# Side-chain changes at a nanobody's interface with a GAF domain protein

The target was a GAF domain-containing protein from Gammaproteobacteria. The site lay across strands and an adjoining loop, with helical segments at its edges.

Target sequence: MFNKRLLMNNISELLESLSRNSNHPQDAFSKFYEFVNETIGLKLLTLTTFDISNAVAQRVYSNMPIEYPVSGIKPIEKSTWTEIVLDNHKSFIANNIDDIAKVFSDFKLIQSLGCESVCNLPIVVDGELLGTVNCLDEENYFTAKKIKELEQIKLPAISCFLLNLLKKK

Starting nanobody sequence: QVQLVESGGGLVQPGGSLRLSCAASGFTDNNDPMIWVRQAPGKGPEWIAFIEGEEIEIRDDSTKGRFTISRDNAKNTLYLQMTSLKPEDTALYYCARDNQSNNNRVYRGPGTQVTVSS

Predicted starting complex, target first:
Amino acid sequence: MFNKRLLMNNISELLESLSRNSNHPQDAFSKFYEFVNETIGLKLLTLTTFDISNAVAQRVYSNMPIEYPVSGIKPIEKSTWTEIVLDNHKSFIANNIDDIAKVFSDFKLIQSLGCESVCNLPIVVDGELLGTVNCLDEENYFTAKKIKELEQIKLPAISCFLLNLLKKK
Amino acid sequence: QVQLVESGGGLVQPGGSLRLSCAASGFTDNNDPMIWVRQAPGKGPEWIAFIEGEEIEIRDDSTKGRFTISRDNAKNTLYLQMTSLKPEDTALYYCARDNQSNNNRVYRGPGTQVTVSS
Repeated sequence: MFNKRLLMNNISELLESLSRNSNHPQDAFSKFYEFVNETIGLKLLTLTTFDISNAVAQRVYSNMPIEYPVSGIKPIEKSTWTEIVLDNHKSFIANNIDDIAKVFSDFKLIQSLGCESVCNLPIVVDGELLGTVNCLDEENYFTAKKIKELEQIKLPAISCFLLNLLKKK
Repeated sequence: QVQLVESGGGLVQPGGSLRLSCAASGFTDNNDPMIWVRQAPGKGPEWIAFIEGEEIEIRDDSTKGRFTISRDNAKNTLYLQMTSLKPEDTALYYCARDNQSNNNRVYRGPGTQVTVSS
């Protein structure tokens, strides 16, 4: 399943892309998606940033931009999801459409894209949540093994979210 | 440069009313999303009201029926009308704005203090 040489080659390609003077953060986000898709494989990936001090969230990347476009700020609605992900820095996982529908009002759009499972992976640095990598795929995709594989993308995700913050200065 | 400046806070008795203003300058897109947020001492920030274009959202679990938001594009000013104020509404109130013309960069003002006390 995991080839260590493939992972290291994919990391090296991402690092080379991040170091170029180009249209960041969008180029970095796009290359990050390519890295995740080549390493793990995902149908839908979005990236969300959170500004807790202003109580807002923002989708900053989507590999399906027609259905899930990048957005302006939206207020953070407190929920069981925010307790798990934003307050406790734990991944949220649902492996069928019924469990997705309990949490996400857009479950019909999700399902129409062939997705019936979700993992919202929190990206935390120095105790602060920078954002989430939102991963969606077919029913029962996020097994314990797949969740462990997703740990491999956290450091690359940190680098992309930190680059996003640097560009906003 | 861009700037947001809140005003209209102050000391008010329970049951009173205040109208907060958020005056914006240097922004070029009248449809920028804007939000009112408050932060009481020792507590985390709490969004109160949000406006994007014609869409308005009021957080109804703590402010239900007491607060309204509006925007005057000619004056480049966002308002929060507060009525039936309670001591638990005591907080620093500030606005934040998503500058869509500048890569969706978020700007906030310094805030205006609201104190509800007898």

Every structure and binding outcome here came from computation, not experiment. Residues were numbered sequentially along each chain, without an antibody numbering scheme. Each variant was built on and compared with the template, meaning the best design up to that point.

## The central face around target V56, I73 and P75

The first change was F50Y in CDR2, where the phenylalanine lay against target I73, K74 and P75. Swapping in tyrosine left predicted binding about the same, and the template was kept. Y50 still touched K74 and P75 and formed a hydrogen bond to K74, while binder P33 reached target G72. These gains may have offset the loss of the ring's contact with I73.

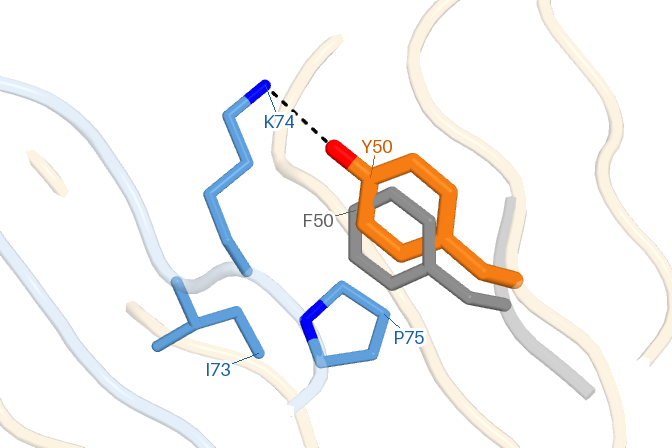
F50Y beside target I73, K74 and P75, with the old side chain in gray, the new one in orange and target residues in blue. The close-ups each come from a single predicted structure, whose polar contacts are dashed; some don't hold up in repeat predictions, and the text doesn't count them.

A96S added a hydroxyl to a CDR3 alanine that rested on target N54. With this change, the complex was predicted to form less readily. No reliable bound structure emerged, so the cause was uncertain, although burying a hydroxyl without a partner could have been costly.

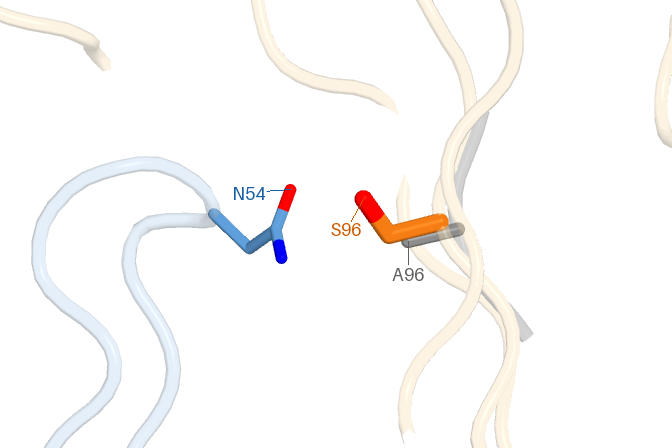
A96S beside target N54.

I35V shortened a CDR1 side chain that touched target V56 and P75. The mutant was expected to bind much as the template did, and was not carried forward. V35 only grazed target N54, V56 and I73, suggesting that the closer fit of isoleucine was dispensable in this setting.

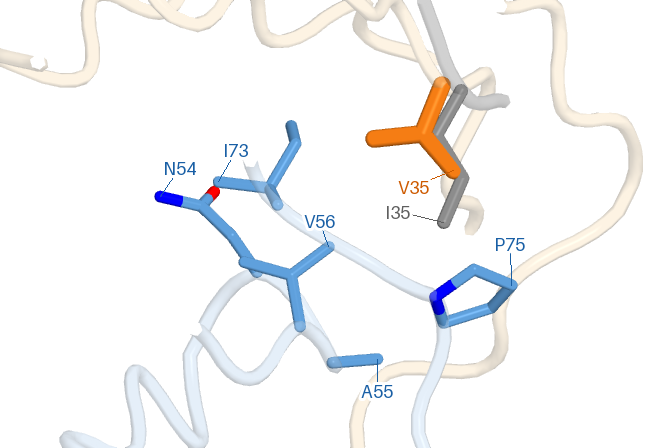
I35V with target N54, V56, I73 and P75.

F50D replaced the ring lying on target I73, K74 and P75 with a short acidic group. In the prediction, this variant bound less tightly than the template. It could not be placed with confidence, but a carboxylate was probably a poor cover for a largely nonpolar patch that had accepted either aromatic ring.

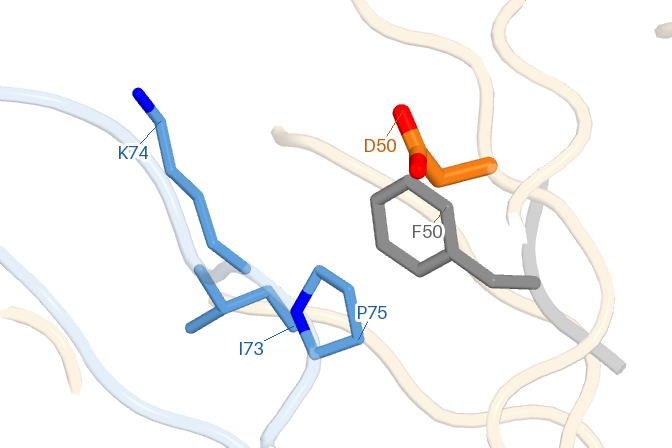
F50D with target I73, K74 and P75.

I35Y put an aromatic ring where isoleucine met target V56 and P75. The swap gave a weaker predicted binder, with no dependable model of the complex. Since valine had been tolerated, tyrosine was plausibly too bulky for the space.

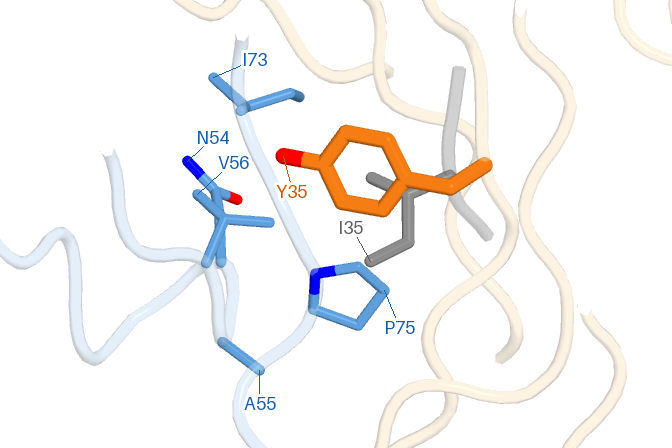
I35Y with target N54, V56, I73 and P75.

F50Y was next paired with D98Y in CDR3. Binder F50 covered target I73, K74 and P75, while D98 leaned on I73 and hydrogen-bonded to its backbone. With both changes, the complex was expected to form less readily, and the starting design remained the template. The new contacts could not be resolved. Because F50Y alone had been neutral, the likely cause was the large ring at position 98, alone or in combination with Y50.

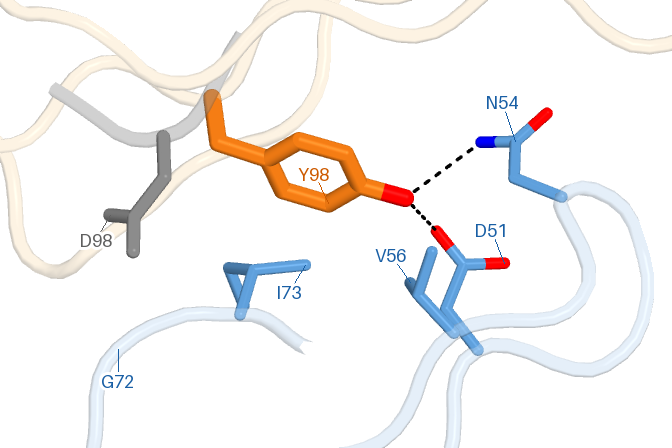
D98Y with target D51, N54, V56, G72 and I73.

## CDR3 and the surface around target Q58

D98L and V106I were introduced together. Binder D98 held the backbone of target I73, whereas V106 only brushed target N54 and I73. The double mutant was predicted to bind more avidly and became the template.

L98 lay against target Q58 and I73, I106 spread over D51, N54, V56 and Q58, and binder V37 reached target A55. The hydrogen bond from binder W47 to the target I76 backbone was lost, as was the salt bridge from binder E52 to target K74. Broader packing may have outweighed the lost polar bonds, though neither change could be credited alone.

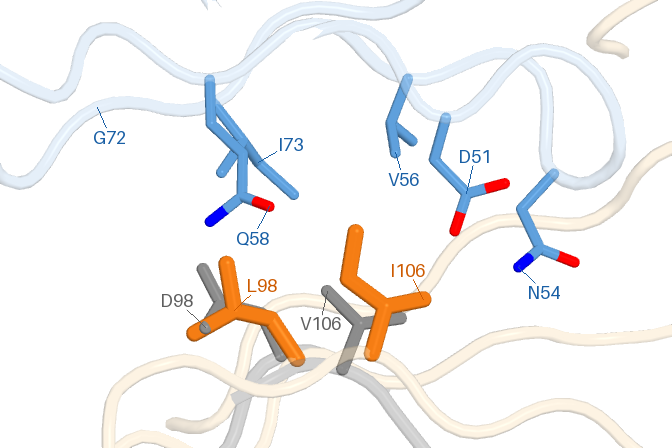
V106I and D98L with target D51, N54, V56, Q58 and I73.

N104R altered a CDR3 residue whose backbone hydrogen-bonded to target Q58. As modelled, this variant bound more tightly than the template and replaced it. R104 formed a hydrogen bond to the backbone of target V70, and binder V37 gained contact with target N54. Arginine's length probably let it reach a stretch of the target that asparagine could not.

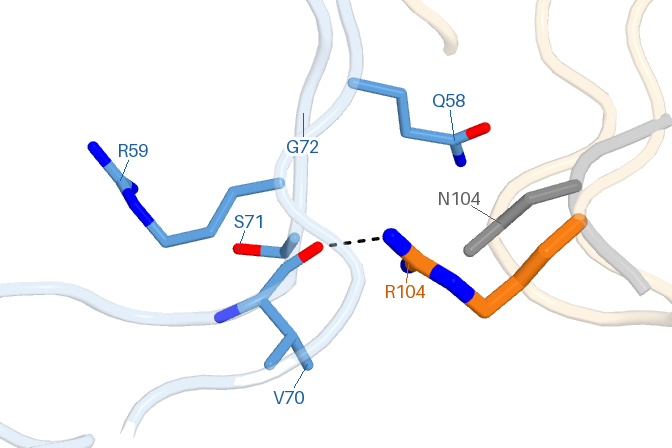
N104R with target Q58, V70, S71 and G72.

R105Y and I106F placed two aromatic residues side by side in CDR3. R105 had rested on target K168 and hydrogen-bonded to its backbone, and I106 had touched target D51 and N54 in this template. Swapping in the pair produced a far weaker predicted binder, which was set aside. No trustworthy arrangement was found. Loss of the arginine's bond, crowding at position 106, or both could have been responsible.

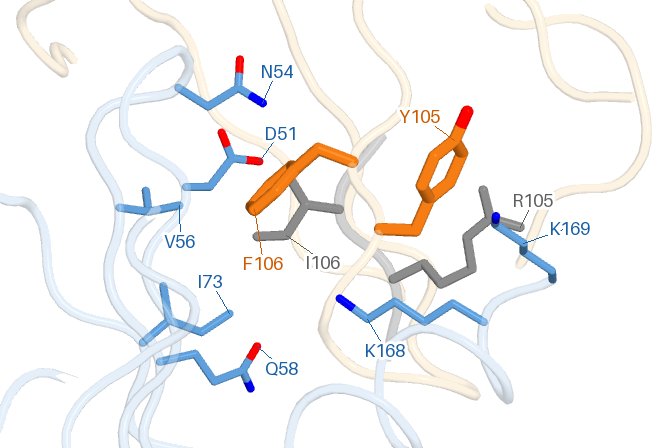
I106F and R105Y with target D51, N54, Q58 and K168.

## CDR2 near target E77

E57K reversed the charge of a CDR2 residue that lightly touched target P75 and, in the starting design, had sat close to target E77. With this change, the complex was predicted to form more readily, and the variant became the template. K57 made a salt bridge with E77, so the gain most likely came from replacing a repulsion with an attraction.

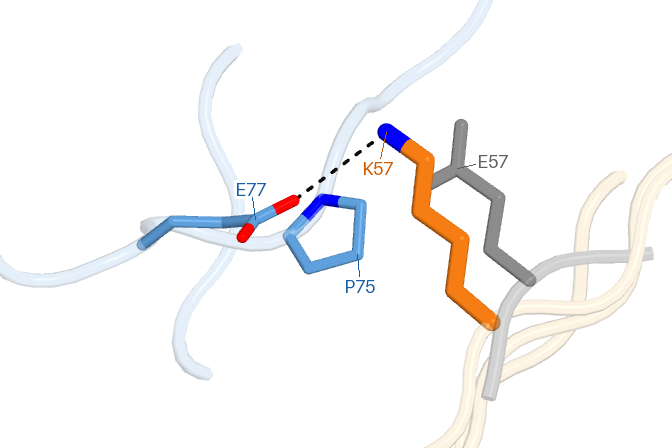
E57K with target P75 and E77.

## CDR3 against target G72 and I73

L98D restored the original aspartate and was combined with Q100E. Binder L98 had lain against target G72 and I73, while Q100 had no consistent partner. The mutant was expected to bind more avidly than the template, and both changes were carried forward.

D98 kept both contacts and added hydrogen bonds to target Q58 and the I73 backbone. Elsewhere, binder I35, N103 and R104 gained contact with target I73, P25 and G72, respectively. E100 made no lasting contact, which made the aspartate's bonds the more visible explanation, but an indirect effect of E100 could not be excluded.

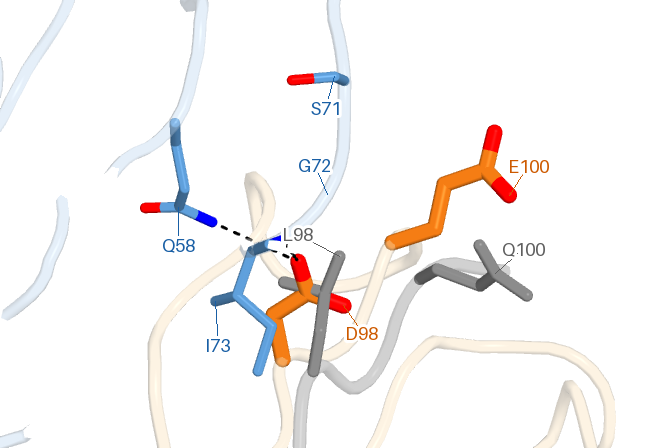
L98D and Q100E with target Q58, S71, G72 and I73.

R97Y and I106H were then tried together. Binder R97 only skimmed target I73, whereas I106 fitted against D51, Q58 and I73. This variant was computed to bind far less tightly, and the template stood. Without a credible complex, contacts could not explain the drop, although either new ring might have disturbed the fit of CDR3.

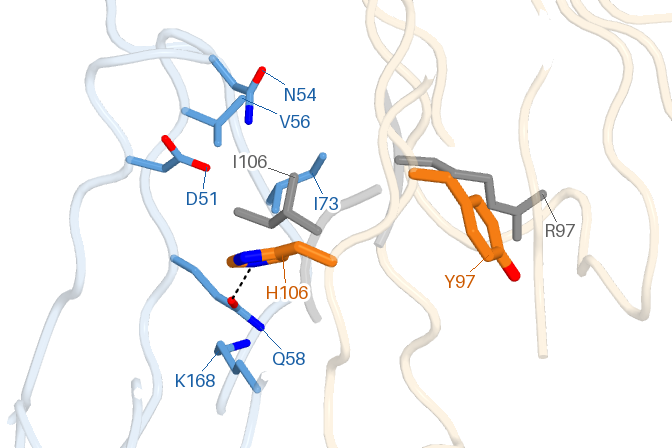
I106H and R97Y with target D51, N54, V56, Q58 and I73.

I106Q alone changed the isoleucine seated on target D51, Q58 and I73. Swapping in glutamine left a far weaker binder in the prediction. Q106 still touched I73 and hydrogen-bonded to Q58, but binder D98 lost its own bond to Q58, and binder I35 and F50 both lost contact with I73. A compact nonpolar side chain at position 106 therefore appeared to support the surrounding interface in a way that a new hydrogen bond could not replace.

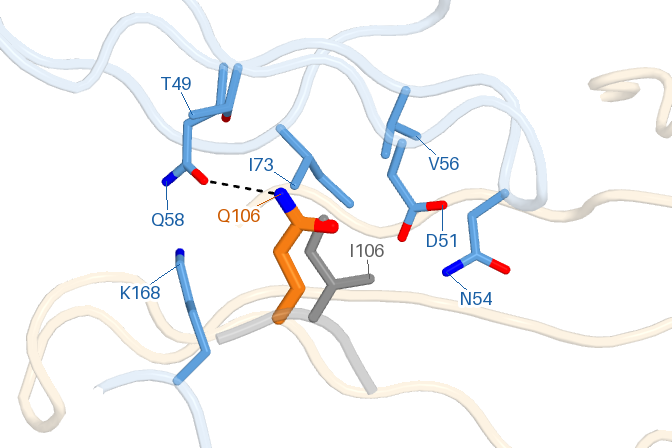
I106Q with target D51, V56, Q58 and I73.

D98W was combined with R104N, a return to the starting asparagine. D98 had hydrogen-bonded to target Q58 and the I73 backbone, and R104 had lain along target S71 and G72, with its backbone bonded to Q58. With these changes, the complex was predicted to form far less readily.

W98 touched target N54, V56 and I73 without the aspartate's hydrogen bonds, and N104 made only glancing contacts. Binder P33 also came away from target G72 and I73, and binder I35 from target V56. The bulky indole may have displaced CDR1, but its effect could not be separated from the loss of the arginine.

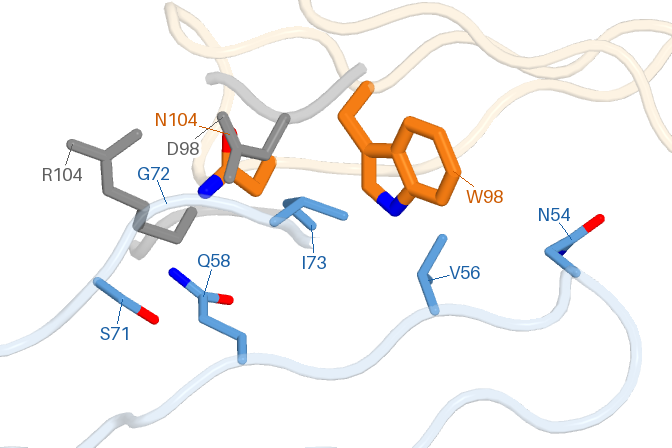
D98W and R104N with target N54, V56, Q58, S71, G72 and I73.

## CDR1 and CDR2 over target I73 to P75

I35V and F50I reduced two side chains at once. I35 had touched target V56, I73 and P75, and F50 had covered I73, K74 and P75. The mutant was expected to bind far less avidly than the template. V35 retained only I73, and I50 lost K74. As I35V had been neutral on an earlier template, the likely cause was removal of the ring or the combined thinning of this face.

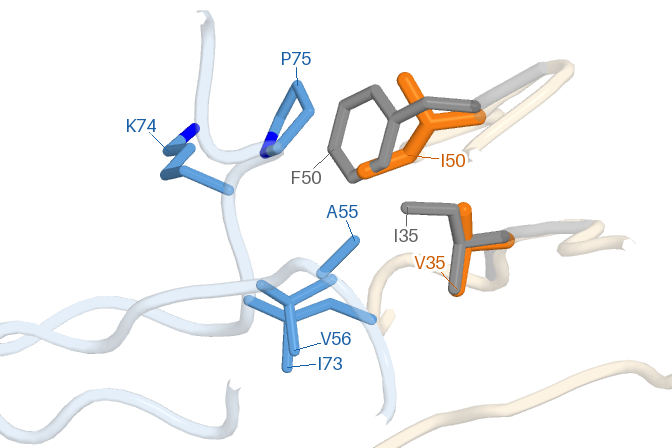
I35V and F50I with target V56, I73, K74 and P75.

F50Y was retested alone on the current template, where F50 still lay on target I73, K74 and P75. The variant was modelled as binding about as tightly as the template and was not adopted. As before, Y50 exchanged the I73 contact for a hydrogen bond to K74, apparently an even trade.

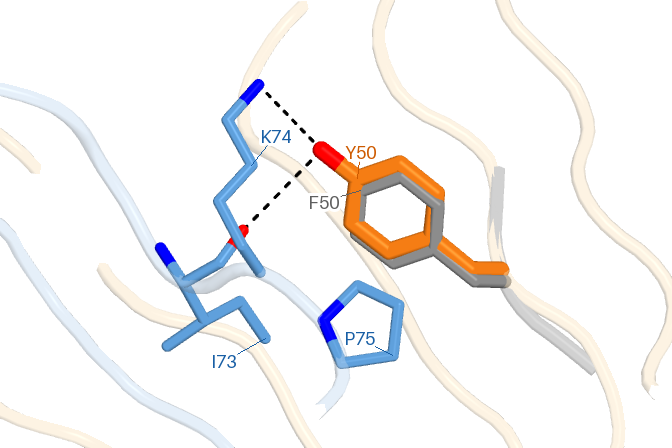
F50Y with target I73, K74 and P75.

## The whole interface

The best design carried E57K, Q100E, N104R and V106I, with position 98 returned to aspartate. It was predicted to bind far better than the starting design, and its interface was modelled with confidence.

Final nanobody sequence: QVQLVESGGGLVQPGGSLRLSCAASGFTDNNDPMIWVRQAPGKGPEWIAFIEGEEIKIRDDSTKGRFTISRDNAKNTLYLQMTSLKPEDTALYYCARDNESNNRRIYRGPGTQVTVSS

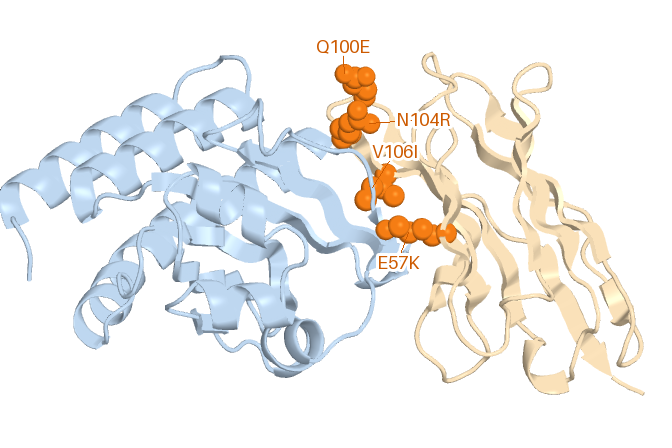
The final complex, with the target in pale blue, the binder in pale orange and side chains that differ from the start as orange spheres.

The predictions favored a nonpolar binder face over target V56, I73 and P75, with a branched aliphatic residue at position 35 and phenylalanine or tyrosine at 50. In CDR3 they favored alanine at 96, isoleucine at 106 and arginine at 104, beside target S71 and G72. Aspartate at 98, tested together with E100, was preferred to leucine and bonded to target Q58 and the I73 backbone.

Around this center, the favored design matched charges, pairing binder K57 with target E77 and binder E52 with target K74. Binder W47, Y94 and R105 hydrogen-bonded to the target backbone at I76, S53 and K168, respectively, although these three positions and E52 were never varied individually.

The predictions disfavored tyrosine at binder position 35, an acidic residue at 50 or 57, serine at 96 and especially glutamine at 106. Shrinking positions 35 and 50 together also fared badly, as did every paired change that put an aromatic ring into CDR3.